# Mutating a nanobody against a Kutzneria monooxygenase

The target is antibiotic biosynthesis monooxygenase from Kutzneria sp. CA-103260: MSNGAVIIISVTTTLADRSDRDRLAELLTASRVETLKEPGVVEYKITADFRDPRVLHSLEIYRDEAGLRAHAEAPHLRAVLAATSTMDIKMDATAWTGDTEPFDLSSFLV

The starting binder is a nanobody (VHH): DVQLQESGGGLVQAGGSLRLSCAASGSTSGIFFRGWWRQAPGKEREFVARIQDDGKTLLADSVKGRFTISIDSAENTLALQMNRLKPEDTAVYYCFALAYLFYWGQGTQVTVSS

Modelled complex:
Amino acid sequence: MSNGAVIIISVTTTLADRSDRDRLAELLTASRVETLKEPGVVEYKITADFRDPRVLHSLEIYRDEAGLRAHAEAPHLRAVLAATSTMDIKMDATAWTGDTEPFDLSSFLV
Amino acid sequence: DVQLQESGGGLVQAGGSLRLSCAASGSTSGIFFRGWWRQAPGKEREFVARIQDDGKTLLADSVKGRFTISIDSAENTLALQMNRLKPEDTAVYYCFALAYLFYWGQGTQVTVSS
């Protein structure tokens, strides 16, 4: 993988109910403070689904595979996993690689 | 990516024992937790037991003293020893692994007859 290719991950996480969803959201929000300090993390965005109160979405961008691996092993992520290991969680993830050069959107502006 | 395969389910009389196994394959070095959930017909899934990569365990109150969870890291195999089985233990038992993502097995049926 080239040094210029980021890894983009979209995760949909479904919890058993709203209470569990809100608990995971709290834990991830607190953990995000540390995640954003990781040199391999470009973006870490977590949102609640507008229509389904059980669902969280995340968009994660890592500079390279090493950045993703460092996050996957991070103590702050593992603390979230420990706190939620007894929750019924379903995760669906899709990953892409992409060019680090931003696409210029100015041609689509009025 | 992690693939999980359960085995060892079956029919047993109340008071009997069964041993479930779960083989893990793929990228298993990052797994932090492994464990078991179960689902009886018409009921929500229920946590049964988990084991951490350092060997620490947690069991649901309903199975404490009857079930034991263990891992053979050389075989990359998770086990659930189920003793003194009761009809209410009847369920599909699912193996899980938790790393960056949550992974689930296909499930194995355990039926405890009275």
């Amino acid at each position: 993988m080239s040094n210029g290719a980021v890894i983009i991950i979209s995760v949909t996480t479904t919890l058993a109910d709203r209470s569990d969803r809100d608990r995971l959201a709290e834990l991830l929000t607190a953990s995000r403070v540390e995640t954003l300090k990781e040199p391999g993390v470009v973006e870490y965005k977590i949102t609640a689904d507008f229509r389904d109160p059980r669902v969280l979405h995340s968009l994660e961008i890592y500079r390279d595979e090493a950045g993703l691996r460092a996050h996957a092993e991070a103590p702050h992520l593992r603390a979230v996993l420990a706190a939620t290991s007894t929750m019924d969680i379903k995760m669906d993830a899709t990953a892409w690689t992409g060019d680090t050069e931003p696409f210029d959107l100015s041609s689509f502006l009025v | 990516d992690v693939q999980l395969q359960e085995s060892g389910g079956g029919l047993v009389q109340a008071g009997g024992s069964l041993r479930l196994s779960c083989a893990a394959s793929g990228s298993t070095s990052g797994i932090f937790f492994r464990g078991w959930w179960r689902q009886a017909p018409g009921k929500e899934r229920e946590f049964v037991a988990r084991i951490q990569d350092d060997g620490k365990t947690l069991l649901a109150d309903s199975v404490k003293g009857r079930f034991t969870i263990s891992i053979d890291s050389a075989e990359n195999t998770l086990a659930l020893q189920m003793n003194r089985l009761k009809p209410e233990d009847t369920a599909v038992y699912y193996c899980f692994a938790l790393a960056y993502l949550f992974y689930w097995g296909q499930g194995t049926q355990v039926t405890v007859s009275s």

The site spans a helical stretch of the target from Leu68 to Thr84, the loop from Ser85 to Ile89, and neighboring strands. Numbering is sequential along each chain, not by an antibody scheme, and every mutation is in the binder. All structures and effects on binding here come from computer prediction, not measurement.

## 1. Leu98Ile + Leu101His

In CDR3, Leu98 rests against target Leu81 and Ser85, and Leu101 against target Met91 and Ala93. What happens when one branches closer to the backbone and the other becomes a polar ring?

Result: Predicted binding is sharply reduced, and the nanobody has no reliable placement. Isoleucine may fit poorly, or histidine may be ill suited to a nonpolar patch. The starting design remains the running best.

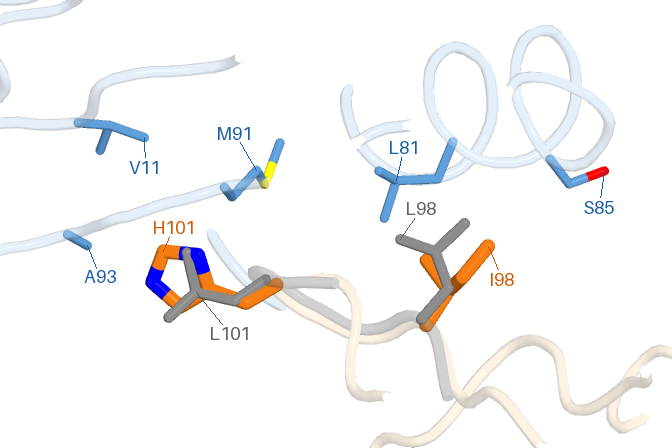
Leu98Ile + Leu101His near target Leu81, Ser85, Met91 and Ala93, with old side chains gray, new ones orange and target residues blue. Dashes in these pictures mark polar contacts in a single prediction; a bond that most other predictions lack is treated as absent in the text.

## 2. Leu58Thr + Leu98Phe

Leu58 in CDR2 grazes target Thr86, while Leu98 meets target Leu81 and Ser85. How do a smaller residue at 58 and an aromatic one at 98 fare?

Result: The pair is predicted to be very harmful, leaving the binding mode uncertain, and is dropped. A rigid ring could crowd the target helix, though the threonine may be responsible instead.

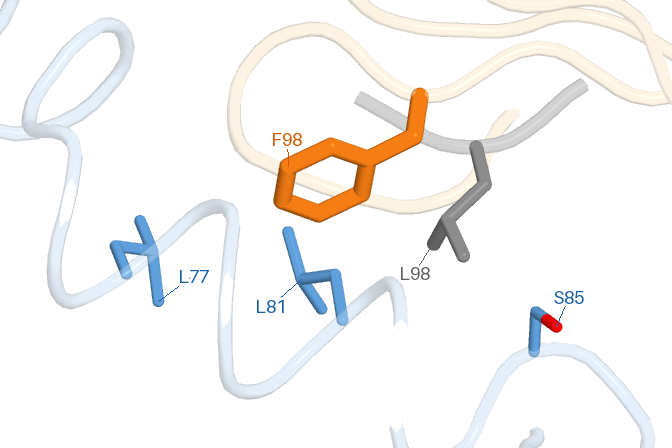
Leu98Phe with target Leu77, Leu81 and Ser85.

## 3. Gly30Ala

Gly30 in CDR1 only brushes target Arg78. What does adding a methyl group do?

Result: Predicted binding is essentially unchanged. Ala30 makes no lasting contact with the target, which probably explains the indifference. Glycine stays.

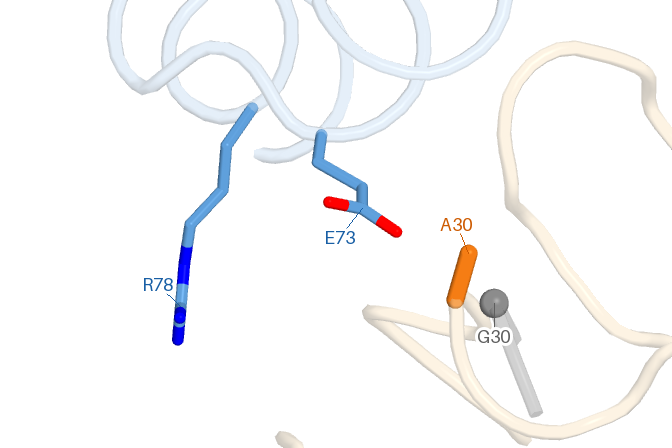
Gly30Ala with target Glu73 and Arg78.

## 4. Arg50Tyr

Arg50 in CDR2 hydrogen-bonds to target Ser85. Can tyrosine, another hydrogen-bond donor, take its place?

Result: Predicted affinity falls steeply, and no dependable complex emerges. The broad, stiff ring may not fit where a flexible arginine does. The mutation is discarded.

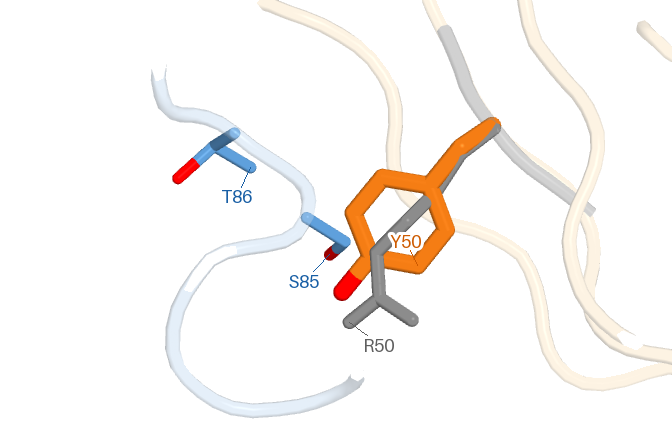
Arg50Tyr laid onto the earlier design's pose, beside target Ser85 and Thr86.

## 5. Gly30Val + Leu98Gln

Gly30 skims target Arg78, and Leu98 lies against target Leu81 and Ser85. What follows from more bulk at 30 and a polar chain at 98?

Result: The pair is predicted to be harmless but no better, so it is not kept. Val30 reaches target Glu73, while Gln98 holds on to target Leu81 and loses Ser85. Position 98 seems to tolerate a flexible polar chain, unless a gain at 30 masks a loss.

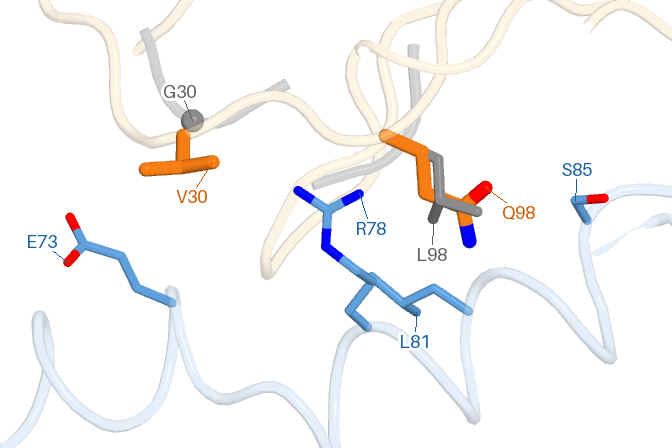
Gly30Val + Leu98Gln with target Glu73, Arg78, Leu81 and Ser85.

## 6. Phe32Tyr + Phe102His

Phe32 in CDR1 leans on target Arg78 and Leu81, and Phe102 in CDR3 on target Ile89 and Met91. What if both rings become more polar?

Result: Predicted binding is improved, making this the running best. Tyr32 keeps the old contacts and hydrogen-bonds to the backbone of target Ala72 and Glu73, while His102 keeps phenylalanine's partners. Binder Tyr100 gains target Leu77, though binder Phe33, Leu98 and Leu101 lose some contact. The new hydroxyl may help anchor CDR1, but this trial cannot divide the credit.

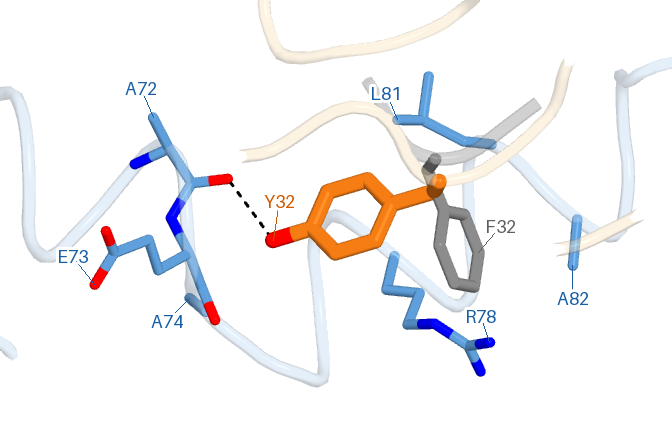
Phe32Tyr with target Ala72, Glu73, Arg78 and Leu81.

## 7. Ser29Pro

Ser29 in CDR1 has no consistent partner on the target. How does proline behave here?

Result: Predicted affinity rises, and Pro29 joins the running best. Its ring settles against target Arg69, Ala72 and Glu73. It probably adds contact surface and, by restricting the backbone, may also steady the loop.

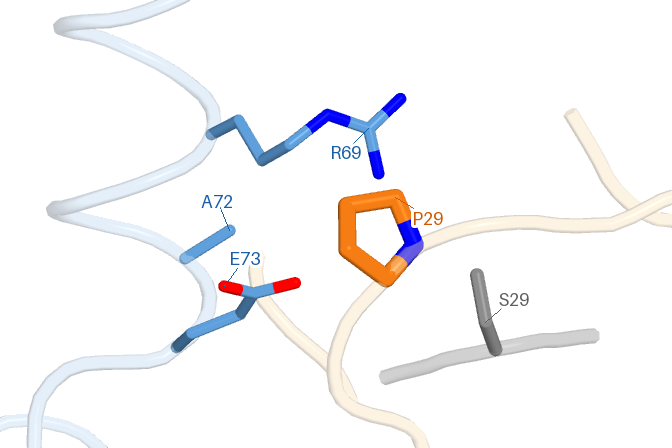
Ser29Pro with target Arg69, Ala72 and Glu73.

## 8. His102Leu

His102 sits against target Ile89 and Met91. How does an aliphatic side chain compare beside these nonpolar residues?

Result: The variant is predicted to bind worse, so histidine stays. Leu102 touches the same residues, and binder Leu98 and Leu101 even gain contacts with target Leu81 and Ala93, respectively. The contacts do not explain the decline.

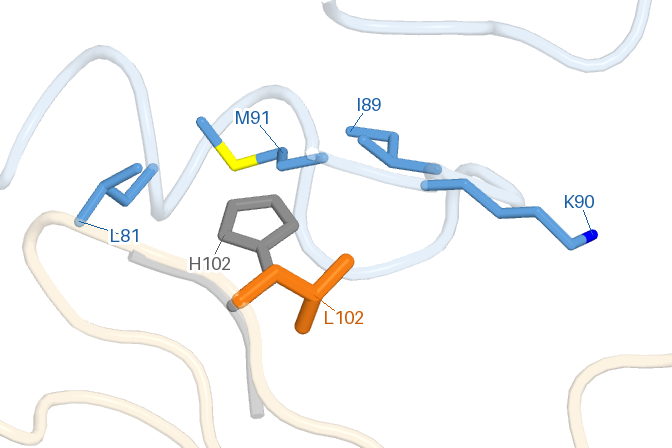
His102Leu with target Leu81, Ile89, Lys90 and Met91.

## 9. Tyr32Asn

Tyr32 hydrogen-bonds to the backbone of target Ala72 and Glu73 and lies along Arg78 and Leu81. Can a smaller polar residue do that job?

Result: It underperforms in silico and is set aside. Asn32 retains only target Leu81, and binder Tyr100 loses target Leu77, although binder Arg50 gains a hydrogen bond to the backbone of target Ala82. Asparagine is probably too short to cover the same stretch.

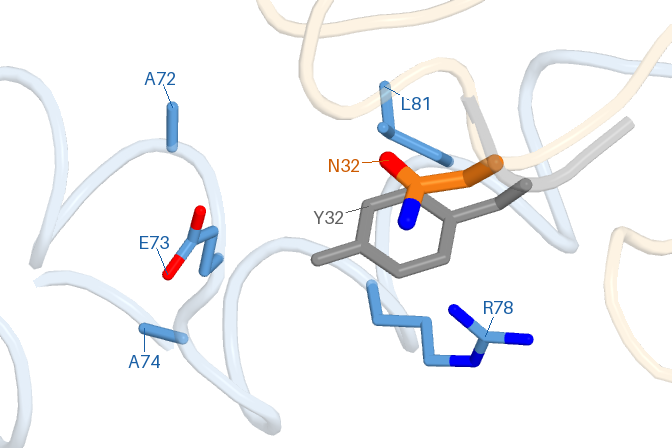
Tyr32Asn with target Ala72, Glu73, Arg78 and Leu81.

## 10. Phe33Lys + Leu101Phe

Phe33 in CDR1 covers target Leu81, Ala82 and Ser85, while Leu101 now only grazes target Met91 and Ala93. What do a charge at 33 and a ring at 101 bring?

Result: Predicted binding is greatly reduced, with no trustworthy docked structure, and neither mutation is kept. Burying lysine against a largely nonpolar helix face could be costly, as could the extra bulk at 101.

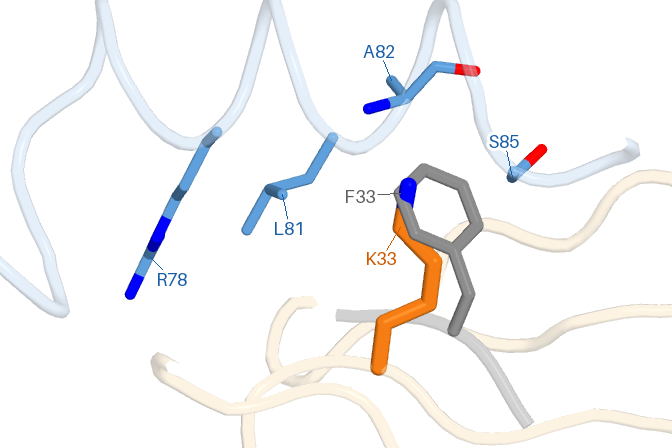
Phe33Lys with target Arg78, Leu81, Ala82 and Ser85.

## 11. Pro29Ser + Tyr32Asn

Pro29 contacts target Arg69, Ala72 and Glu73. Tyr32 bonds to the backbone of the latter two and touches target Arg78 and Leu81. What if both become small and polar?

Result: Predicted affinity falls, and the running best stands. Ser29 loses hold of the target, and Asn32 again keeps only target Leu81. New hydrogen bonds, from binder Arg50 to the target Ala82 backbone and binder His102 to target Thr84, apparently cannot make up for the weakened CDR1 contact.

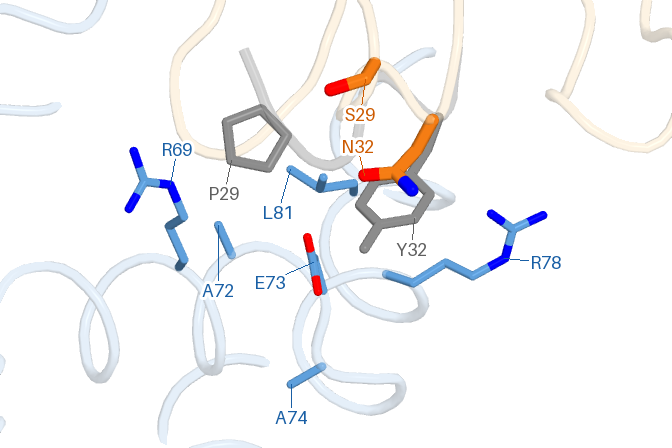
Pro29Ser + Tyr32Asn with target Arg69, Ala72, Glu73, Arg78 and Leu81.

## 12. Phe33Trp + Asp53Gln

Phe33 lies over target Leu81, Ala82 and Ser85, and Asp53 in CDR2 forms a salt bridge with target Arg78. How do a larger ring and a neutral amide perform?

Result: The variant is predicted to bind much worse and is rejected. Trp33 touches only target Ala82, Gln53 makes no stable contact, and binder Tyr32 loses its hydrogen bond to target Glu73. The missing salt bridge, an oversized ring, or both could be the cause.

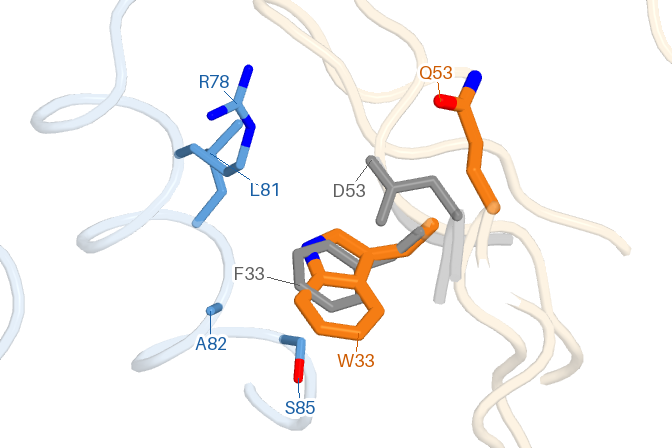
Phe33Trp + Asp53Gln with target Arg78, Leu81, Ala82 and Ser85.

## 13. His102Phe

His102 contacts target Ile89 and Met91. What does restoring the original phenylalanine do?

Result: The reversal is predicted to be harmful, so His102 remains. Phe102 has the same partners. Elsewhere, binder Tyr100 loses target Leu77, while binder Leu98, Leu101 and Trp104 gain contacts. Histidine now beats both nonpolar alternatives, suggesting that it contributed in trial 6, though the contacts give no clear reason.

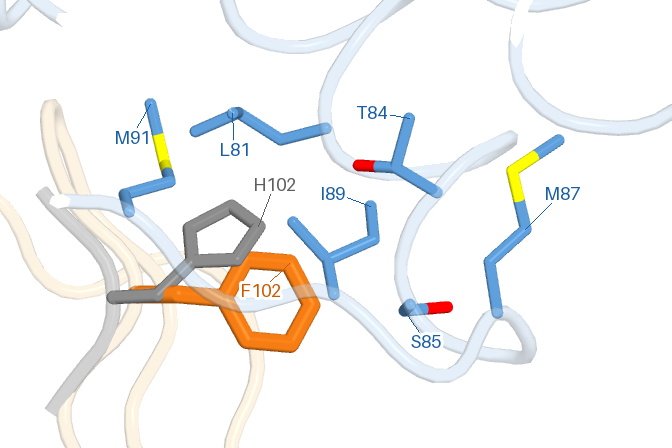
His102Phe with target Leu81, Thr84, Ile89 and Met91.

## 14. Phe33Ser + Leu98Met

Phe33 spans target Leu81, Ala82 and Ser85, while Leu98 now meets only Ser85. What happens when 33 shrinks and 98 lengthens?

Result: The pair outperforms in silico and becomes the running best. Ser33 has no steady partner, but Met98 stretches across target Leu81, Thr84 and Ser85. Binder Tyr32 gains target Ala82 and loses its backbone hydrogen bonds, and binder Arg50 loses its bond to target Ser85. Removing the ring may leave room for flexible methionine to fit the helix, but neither mutation is tested alone.

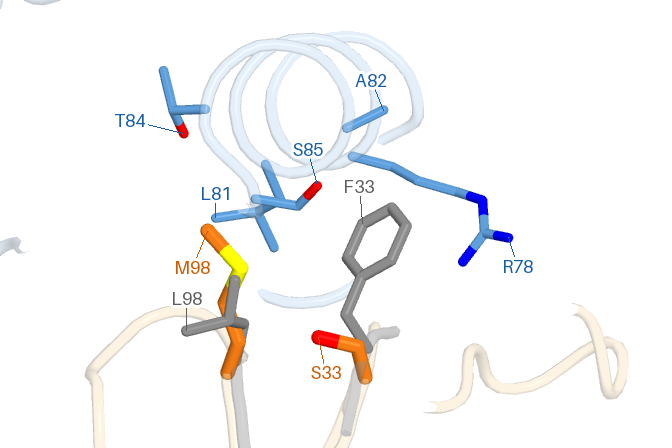
Phe33Ser + Leu98Met with target Leu81, Ala82, Thr84 and Ser85.

## 15. Arg50Leu

Arg50 now makes only glancing contact with target Ser85. What is the effect of a shorter, uncharged chain?

Result: Predicted binding is about the same, and arginine is retained. Leu50 nestles against target Ser85, while binder Tyr32 loses target Arg78. The charge seems dispensable at this stage, so tyrosine's trouble in trial 4 may have been its shape.

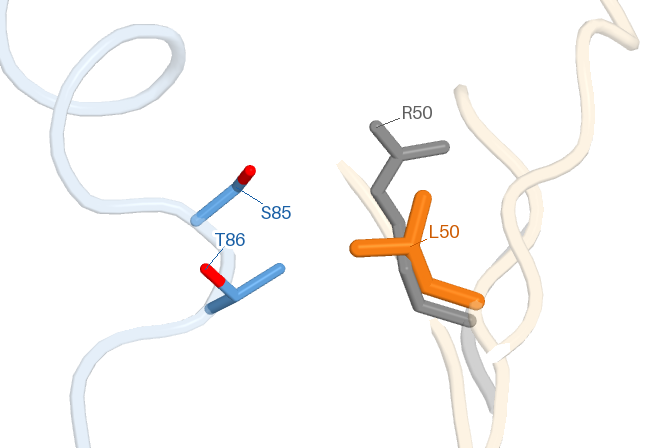
Arg50Leu with target Ser85 and Thr86.

## 16. Leu58Phe

Leu58 lightly touches target Thr86. How does a larger hydrophobic side chain fare?

Result: Predicted affinity falls sharply, and the nanobody's position becomes uncertain. So faint a contact does not explain this, although the ring might disturb neighboring binder residues. Leucine stays, and its replacement may have mattered in trial 2 as well.

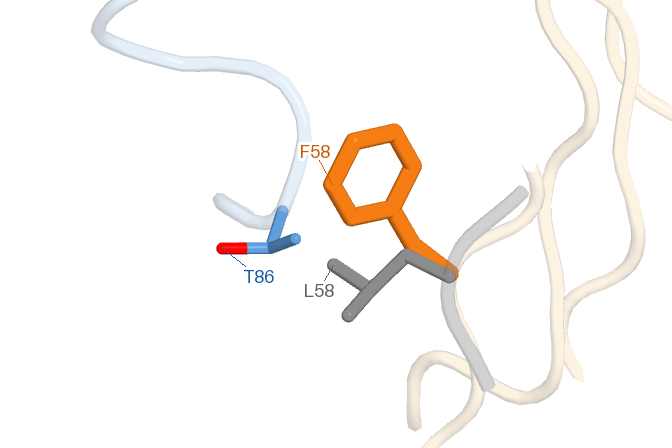
Leu58Phe laid onto the earlier design's pose, beside target Thr86.

## 17. Tyr32Phe + Asp53Gly

Tyr32 rests on target Arg78, Leu81 and Ala82, and Asp53 pairs with that same arginine. What comes of removing both the hydroxyl and the carboxylate?

Result: Predicted binding is reduced, and neither mutation is carried forward. Phe32 keeps target Leu81 and Ala82 but loses Arg78, and Gly53 has no lasting contact. Letting go of the arginine is a likely cause, to which either mutation could contribute.

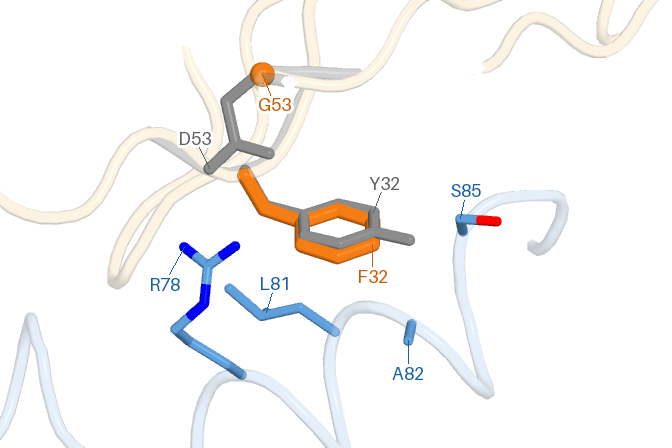
Tyr32Phe + Asp53Gly with target Arg78, Leu81 and Ala82.

## 18. Leu101Met

Leu101 touches target Ala93. What difference does a longer, unbranched chain make?

Result: The mutation is predicted to be harmless, with no clear benefit, so leucine stays. Met101 reaches target Met91 as well as Ala93, but the added contact seems to count for little.

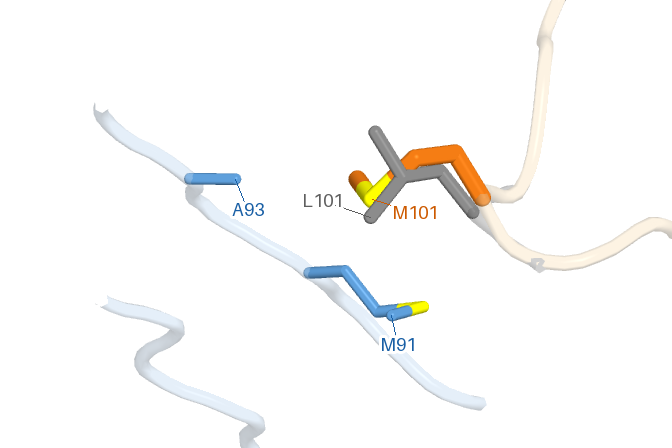
Leu101Met with target Met91 and Ala93.

## What does this target want from a binder?

The best design overall comes from trial 14 and carries Ser29Pro + Phe32Tyr + Phe33Ser + Leu98Met + Phe102His. It is predicted to bind far better than the starting design, with a confidently modelled interface.

Its sequence is: DVQLQESGGGLVQAGGSLRLSCAASGSTPGIYSRGWWRQAPGKEREFVARIQDDGKTLLADSVKGRFTISIDSAENTLALQMNRLKPEDTAVYYCFAMAYLHYWGQGTQVTVSS

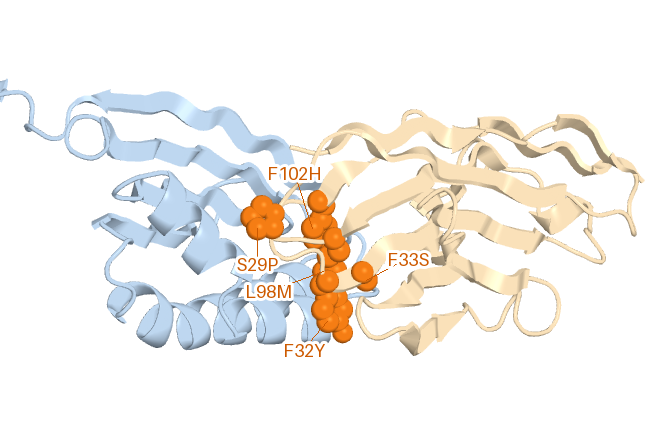
The final complex, with the target pale blue, the binder pale orange and side chains that differ from the start as orange spheres.

Along the target's helical stretch, the predictions favor rigid Pro29 against Arg69, Ala72 and Glu73, a large ring like Tyr32 over Arg78, Leu81 and Ala82, and acidic Asp53 paired with Arg78. They also favor flexible Met98 on target Leu81, Thr84 and Ser85, together with a small residue at 33. Beside target Ile89 and Met91, histidine at 102 is preferred to leucine or phenylalanine, while leucine or methionine suits 101.

Other parts of the modelled interface are never mutated, so their needs are inferred from contacts alone. Binder Tyr100 lies among target Ile9, Leu68, His71, Ala72 and Leu77 and hydrogen-bonds to Glu60. Framework Trp37 and Phe47 meet the target loop around Thr86, and framework Arg45 forms a salt bridge with target Asp88.

The predictions argue against tyrosine at 50, phenylalanine at 58 and asparagine at 32. Less certainly, since these appear only in pairs, they disfavor isoleucine or phenylalanine at 98, histidine or phenylalanine at 101, lysine or tryptophan at 33, and loss of the acid at 53.